# Designing a minibinder against a bacterial universal stress protein

This site on a bacterial universal stress protein poses a mixed chemical problem. A binder must cover a hydrophobic surface, satisfy the backbone of an exposed strand edge and accommodate the charged side chains around both.

Target sequence: MHDVRHILVPVDLQQHTERLVEFALRIADKLGAQVTIAHVVEEVEYRSDYDSASFEEFEARIRAEAERKMAAVLKQCPRSSPQCTGTLLFGRAADCIVAFARDNAVDMIIMATHGAKGIEKILLGSVADRVLKRAHCPTLVFNPYRGEQGYQVTLNPENSR

Starting binder, 90 residues: MSEEKKEEAVKQAKKIAEDGIGVIPPGDDGPINFLEQEGNKVYYYLPTKDPDKVKLMIKILKVAAEVLPKNVKITYDKEKNVITVEDLDA

Modelled complex:
Amino acid sequence: MHDVRHILVPVDLQQHTERLVEFALRIADKLGAQVTIAHVVEEVEYRSDYDSASFEEFEARIRAEAERKMAAVLKQCPRSSPQCTGTLLFGRAADCIVAFARDNAVDMIIMATHGAKGIEKILLGSVADRVLKRAHCPTLVFNPYRGEQGYQVTLNPENSR
Amino acid sequence: MSEEKKEEAVKQAKKIAEDGIGVIPPGDDGPINFLEQEGNKVYYYLPTKDPDKVKLMIKILKVAAEVLPKNVKITYDKEKNVITVEDLDA
Repeated sequence: MHDVRHILVPVDLQQHTERLVEFALRIADKLGAQVTIAHVVEEVEYRSDYDSASFEEFEARIRAEAERKMAAVLKQCPRSSPQCTGTLLFGRAADCIVAFARDNAVDMIIMATHGAKGIEKILLGSVADRVLKRAHCPTLVFNPYRGEQGYQVTLNPENSR
Repeated sequence: MSEEKKEEAVKQAKKIAEDGIGVIPPGDDGPINFLEQEGNKVYYYLPTKDPDKVKLMIKILKVAAEVLPKNVKITYDKEKNVITVEDLDA
């Protein structure tokens, strides 16, 4: 197959999600592909010797917050094209992303990485590494600090491009 | 592809993505070639000569360059099965 029809965009719903989604939507538009924005709510190993109602309430709040943040992200989606949907997945992040990509005929994954200089490593580092090693489709990594709006991230002060 | 070679390919793709276009070819059981950067050129050594998959990879690289944006020249060496992406502004 030589067409990209479905792009998966795993997101952590943090401050750089908007730039990643904007980049992915522009790619999808040029490829004529639909987009699924996915966030994995990682399972919390919770050991409690008290009532399960408190645990259920905690999980419900985590899910509700993720749903609210996903809804905010989906406001970037155009109404007509490219088609853009959001989904929450539950489990280990890399496992969920790779499984979703395989089970839903995803043709390409677009994930964030971060600049190495002046920026703390973000939570996608180890997840991105695991997805990159295991995905069965091409994975495009994107630096969300790469300047589009007069904001530039210098990846290396000695590294001029 | 061995796990060690997969780790190296991932490391190179992330490093290249900091300054340019980082794309990892689909994972197959065949031998993996790796990404290599020499100055203003990135070499994408492909694990397959399937022309449909080669065309797909070139299309992805071209679209990524247009969106970043980055002014590039993309060439394919069929004999070596290597795609070269040259940054024309470097």

All structures here are computed, and every statement about binding is a prediction from a modelled interface, not a measurement.

At the start, the binder's first strand pairs with the target's strand at Thr139 and Val141. Its first helix lies against target Asp129, Leu132 and Lys133, while its second covers target Phe23, Ile27, Lys30 and Leu31. Each variant is compared with the parent sequence, the best design up to that point.

## G22V, I32P, N40K and D52E

Together, these substitutions leave predicted binding about the same. Binder Val22 keeps the backbone hydrogen bond that glycine makes with target Val141, so the strand pairing appears to tolerate a branched side chain. In the second helix, the longer Glu52 reaches target His2, while loop positions 32 and 40 stay clear of the target. The parent sequence stands.

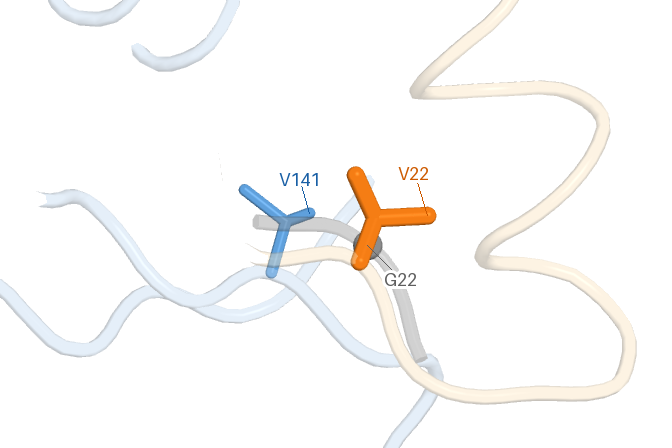
G22V beside target Val141, with the old side chain in gray, the new one in orange and target residues in blue. Each close-up shows one of several predicted models, with close polar atoms joined by dashes; only those that persist from model to model count as bonds in the text.

## E3K, E18I, V23S and V67M

This variant is predicted to bind far more weakly and is dropped. The model cannot place it reliably, so its contacts are unknown. In the parent sequence, binder Glu3 and Glu18 only graze the target, Val23 rests on target Leu140, and Val67 sits among target Phe23, Arg26, Ile27 and Lys30. A polar serine or a longer methionine could upset that packing, but no single substitution can be blamed.

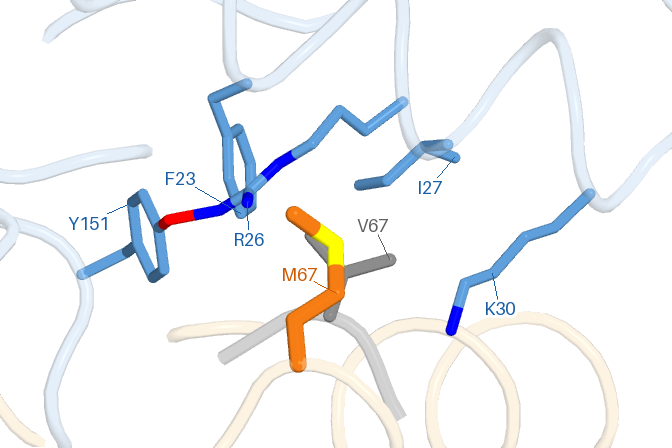
V67M with target Phe23, Arg26, Ile27, Lys30 and Tyr151.

## K14A, I21V, G22A and Q37R

The modelled interaction gets stronger. In the binder's first helix, Ala14 trades lysine's salt bridge with target Asp129 for nonpolar contact with target Leu123. On the strand, Val21 packs against target Phe23 and Leu140, where isoleucine only brushes Leu140. Binder Ala22 preserves the backbone bond to target Val141, and Arg37 has no lasting contact. Closer hydrophobic packing may explain the gain, though the credit belongs to the group. All four enter the parent sequence.

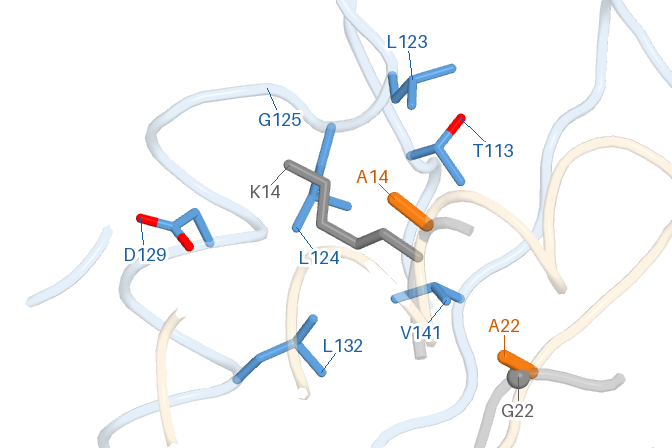
K14A and G22A with nearby target residues, including Leu123, Leu124, Asp129 and Val141.

## I24A

Predicted affinity hardly moves. Shortening this binder strand residue removes its packing against target Leu132 but spares its backbone bond to target Thr139. The binder shifts and picks up contacts with target Asn143, Gly150 and Tyr151, which may offset the loss. Ile24 stays.

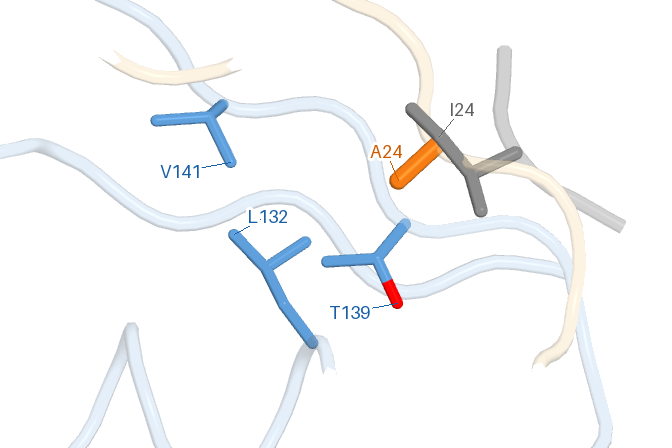
I24A with target Leu132, Thr139 and Val141.

## V23M

The modelled interface is essentially unchanged. Methionine lies against target Leu140 just as valine does, suggesting that either nonpolar side chain serves at this strand position. The binder keeps valine.

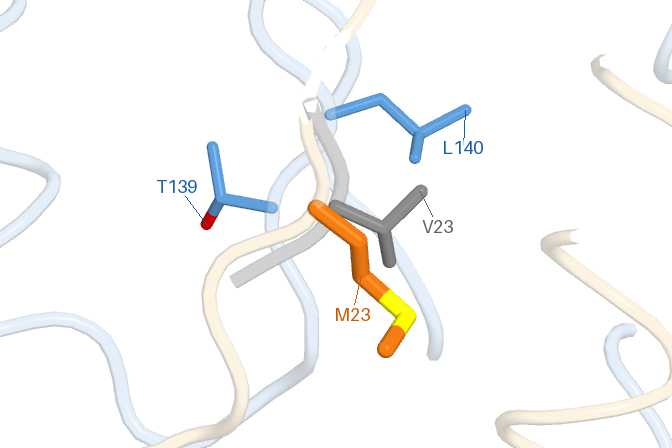
V23M beside target Thr139 and Leu140.

## P26T

This variant is predicted to bind about as well as the parent sequence. Binder Pro26, in the loop after the strand, nestles against target His136, Cys137 and Pro138. Threonine gives up Pro138 but hydrogen-bonds to the Cys137 backbone, apparently an even exchange. Proline is retained.

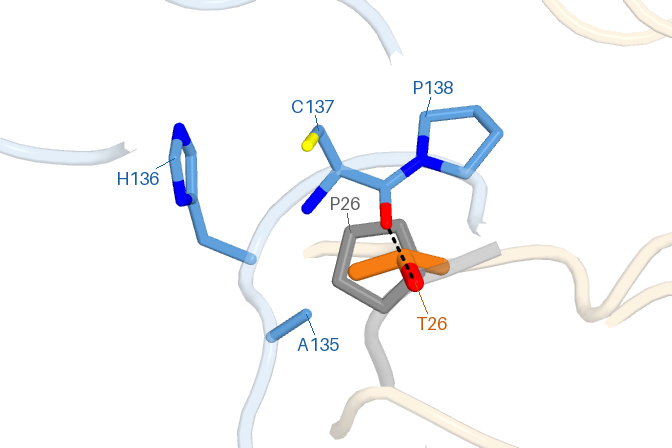
P26T with target Ala135, His136, Cys137 and Pro138.

## L56A

Little change in affinity is expected. Leu56, in the binder's second helix, only skims target His2 and Val4 in the current model, so alanine probably has little to lose. The salt bridge from binder Lys59 to target Asp3 also disappears without an evident net cost. Leucine remains.

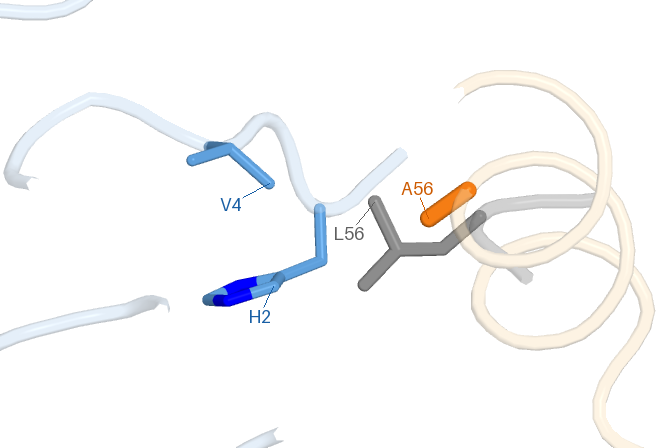
L56A near target His2 and Val4.

## P31K

The modelled interaction holds steady. Neither proline nor lysine at this binder loop position makes sustained contact with the target, so the new charge has no obvious partner. The substitution is not kept.

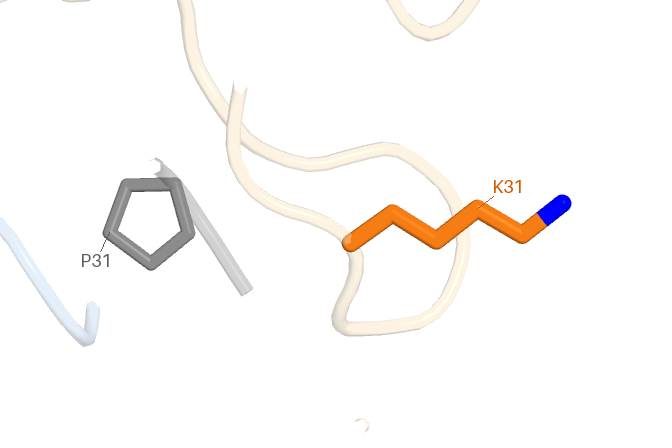
P31K, with the old binder laid onto the new pose and no target residue close enough to draw.

## V10I

Predicted binding stays level. Val10, in the binder's first helix, touches target Leu124, Asp129 and Lys133, whereas isoleucine touches Leu132 and Lys133. The extra carbon seems to redistribute the packing without improving it, and valine stays.

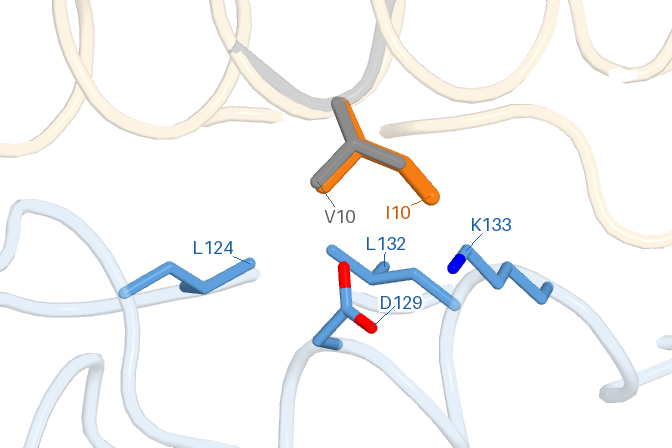
V10I among target Leu124, Asp129, Leu132 and Lys133.

## G27A

The modelled interface improves. Glycine in this binder loop has no persistent contact, but alanine packs against target Lys133 and Arg134 and forms a backbone hydrogen bond with Ala135. A methyl group adds contact surface and restricts backbone freedom, which may help seat the loop. Farther away, binder Asp52 gains a bond to the backbone of target Met1. G27A joins the parent sequence.

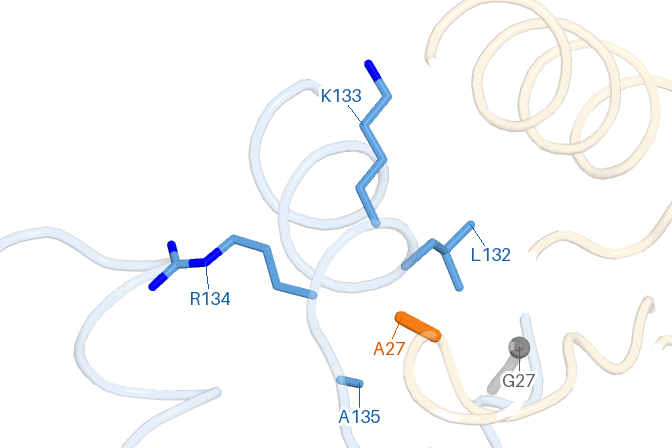
G27A with target Leu132, Lys133, Arg134 and Ala135.

## P26K

This substitution is expected to reduce affinity. Lysine reaches target Ala135, His136 and Cys137 but leaves Pro138, and binder Ala17, Val21 and Ala27 each lose some packing. Threonine also leaves Pro138, without penalty in an earlier parent sequence, so lysine's length and flexibility are likelier culprits. Pro26 is kept.

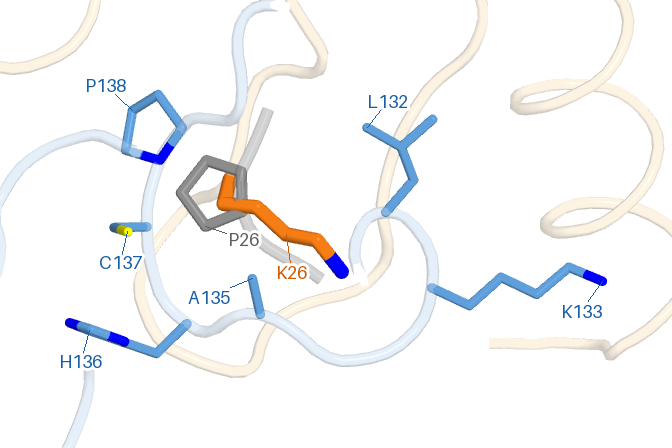
P26K with nearby target residues, including Ala135, His136, Cys137 and Pro138.

## P26M

The modelled interaction gets weaker, and the variant is set aside. Methionine keeps proline's partners, target His136, Cys137 and Pro138, so local contacts do not explain the decline, although binder Asp52 loses its hold on target Met1. Taken together, the substitutions at position 26 suggest that this loop prefers a compact residue to a long one, charged or not.

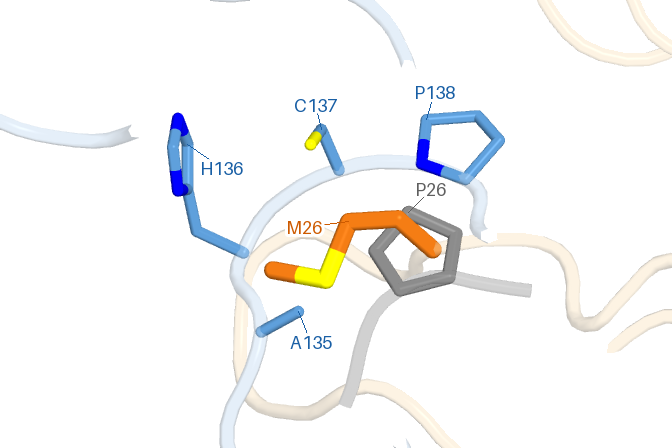
P26M with target Ala135, His136, Cys137 and Pro138.

## K6E

Reversing this charge makes no appreciable difference to predicted binding. Lys6, in the binder's first helix, is only marginally in contact with target Lys133. Glutamate could in principle pair with that lysine, but forms no stable interaction. The parent sequence is unchanged.

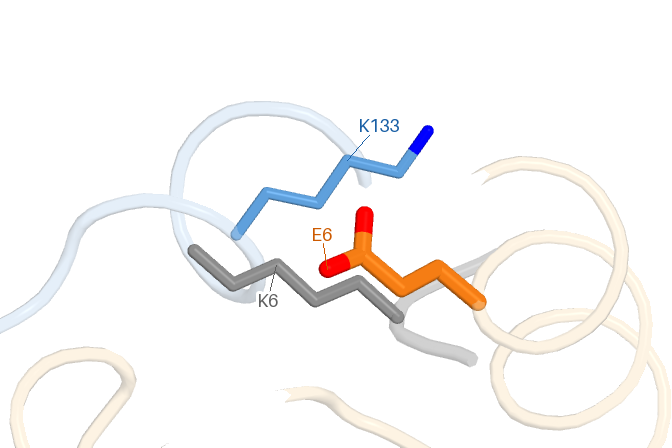
K6E near target Lys133.

## A17R

The modelled interface deteriorates. Ala17, in the binder's first helix, fits against target Val141, while arginine loses that contact and merely grazes target Asn143 and Arg146. The binder shifts, and its Val10 separates from target Asp129. A long, charged side chain probably cannot fit this close, nonpolar spot, so alanine stays.

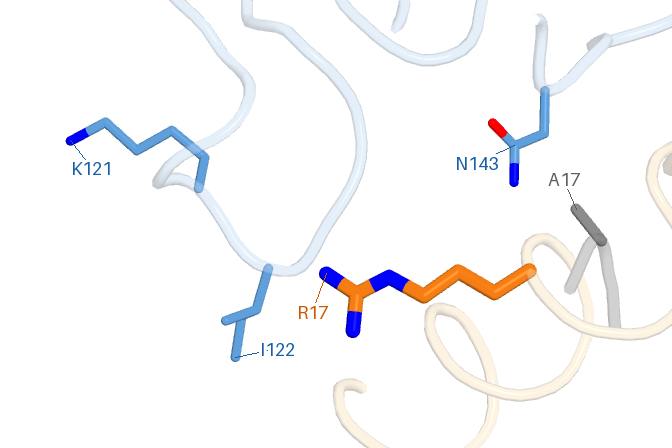
A17R, with the old binder laid onto the new pose, near target Lys121, Ile122 and Asn143.

## P25L

This variant is predicted to bind more tightly. Leucine, like proline, makes only glancing contact with target Pro138, so direct packing does not account for the gain. Elsewhere, binder Lys6 bonds to the backbone of target Lys133, and binder Glu18 and Val23 pack on target Leu123 and Leu140 respectively. Binder Ala27, however, loses target Arg134 and Ala135. Removing the proline ring may let the loop and its neighbours settle differently. P25L is carried into the parent sequence.

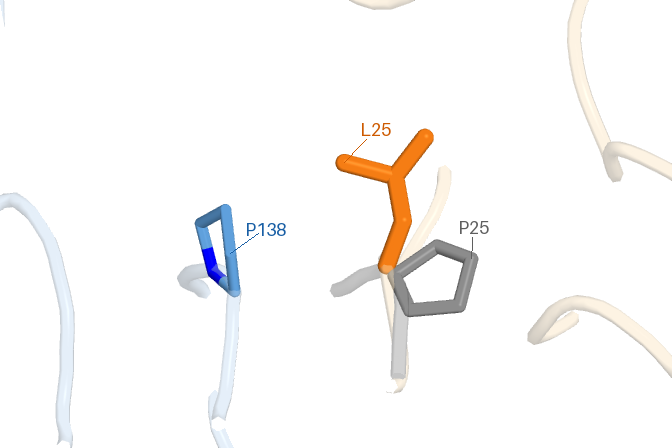
P25L beside target Pro138.

## E3R, A17V, A22E and V23I

These substitutions are expected to reduce affinity sharply. The binder shifts, and the backbone bond to target Val141 passes from binder position 22 to Ile23, suggesting a slip in strand register. Binder Glu22 lies against the hydrophobic target Phe142, a poor setting for a carboxylate. Binder Val17 keeps target Val141 and adds Thr113 and Asn143, but Ala14 loses target Leu123, and Arg3 finds no steady partner. The individual effects cannot be separated, and none of the four is kept.

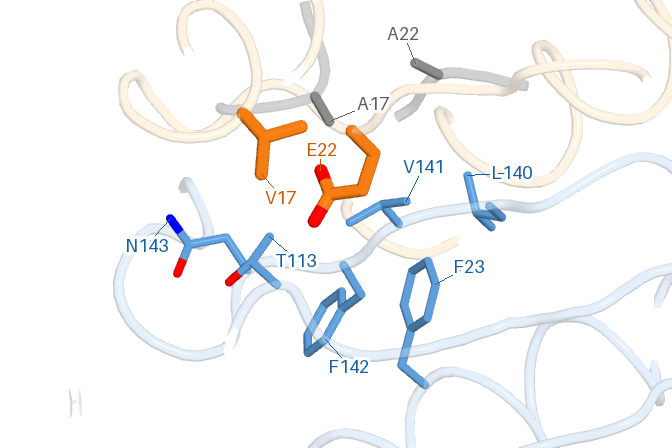
A17V and A22E with target Phe23, Thr113, Leu140, Val141, Phe142 and Asn143.

## The final design

The best design overall carries K14A, I21V, G22A, P25L, G27A and Q37R. It is predicted to bind far more tightly than the starting binder, and its interface is modelled with confidence.

Final sequence: MSEEKKEEAVKQAAKIAEDGVAVILPADDGPINFLEREGNKVYYYLPTKDPDKVKLMIKILKVAAEVLPKNVKITYDKEKNVITVEDLDA

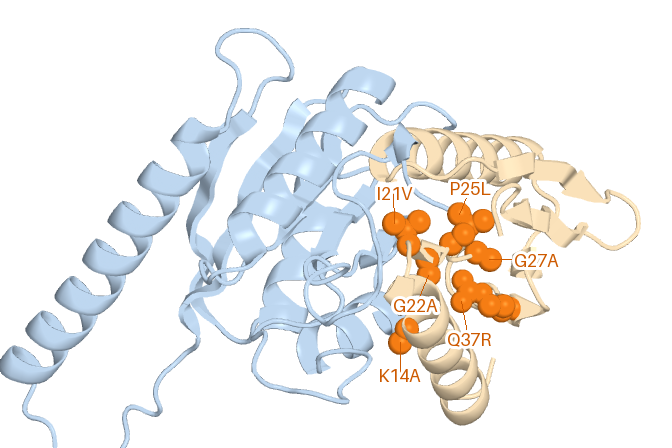
The final complex, with the target in pale blue, the binder in pale orange and side chains that differ from the start as orange spheres.

## What this target wants from a binder

The predictions favor a strand paired in register with the target, with binder positions 22 and 24 bonding through their backbones to target Val141 and Thr139. Modest nonpolar side chains at binder positions 21 and 23 cover target Phe23, Leu140 and Phe142.

In the binder's first helix, the models favor alanine at 17 against target Val141 and accommodate alanine at 14 against target Leu123 and Leu124, with valine or isoleucine at 10. In the second, binder Ile60, Val63, Val67 and Leu68 supply hydrophobic cover from target Met108 and Pro138 across to Ile27 and Phe23, although none is tested alone. At the rim, binder Glu7 and Glu66 pair with target Lys133 and Lys30.

In the binder loop, the predictions prefer leucine to proline at 25, a compact residue at 26 and alanine to glycine at 27, although Ala27's direct contacts do not persist in the final model. They argue against long side chains at 26 and arginine at 17 and, less certainly, against combinations that put charged or polar residues at strand positions 22 and 23.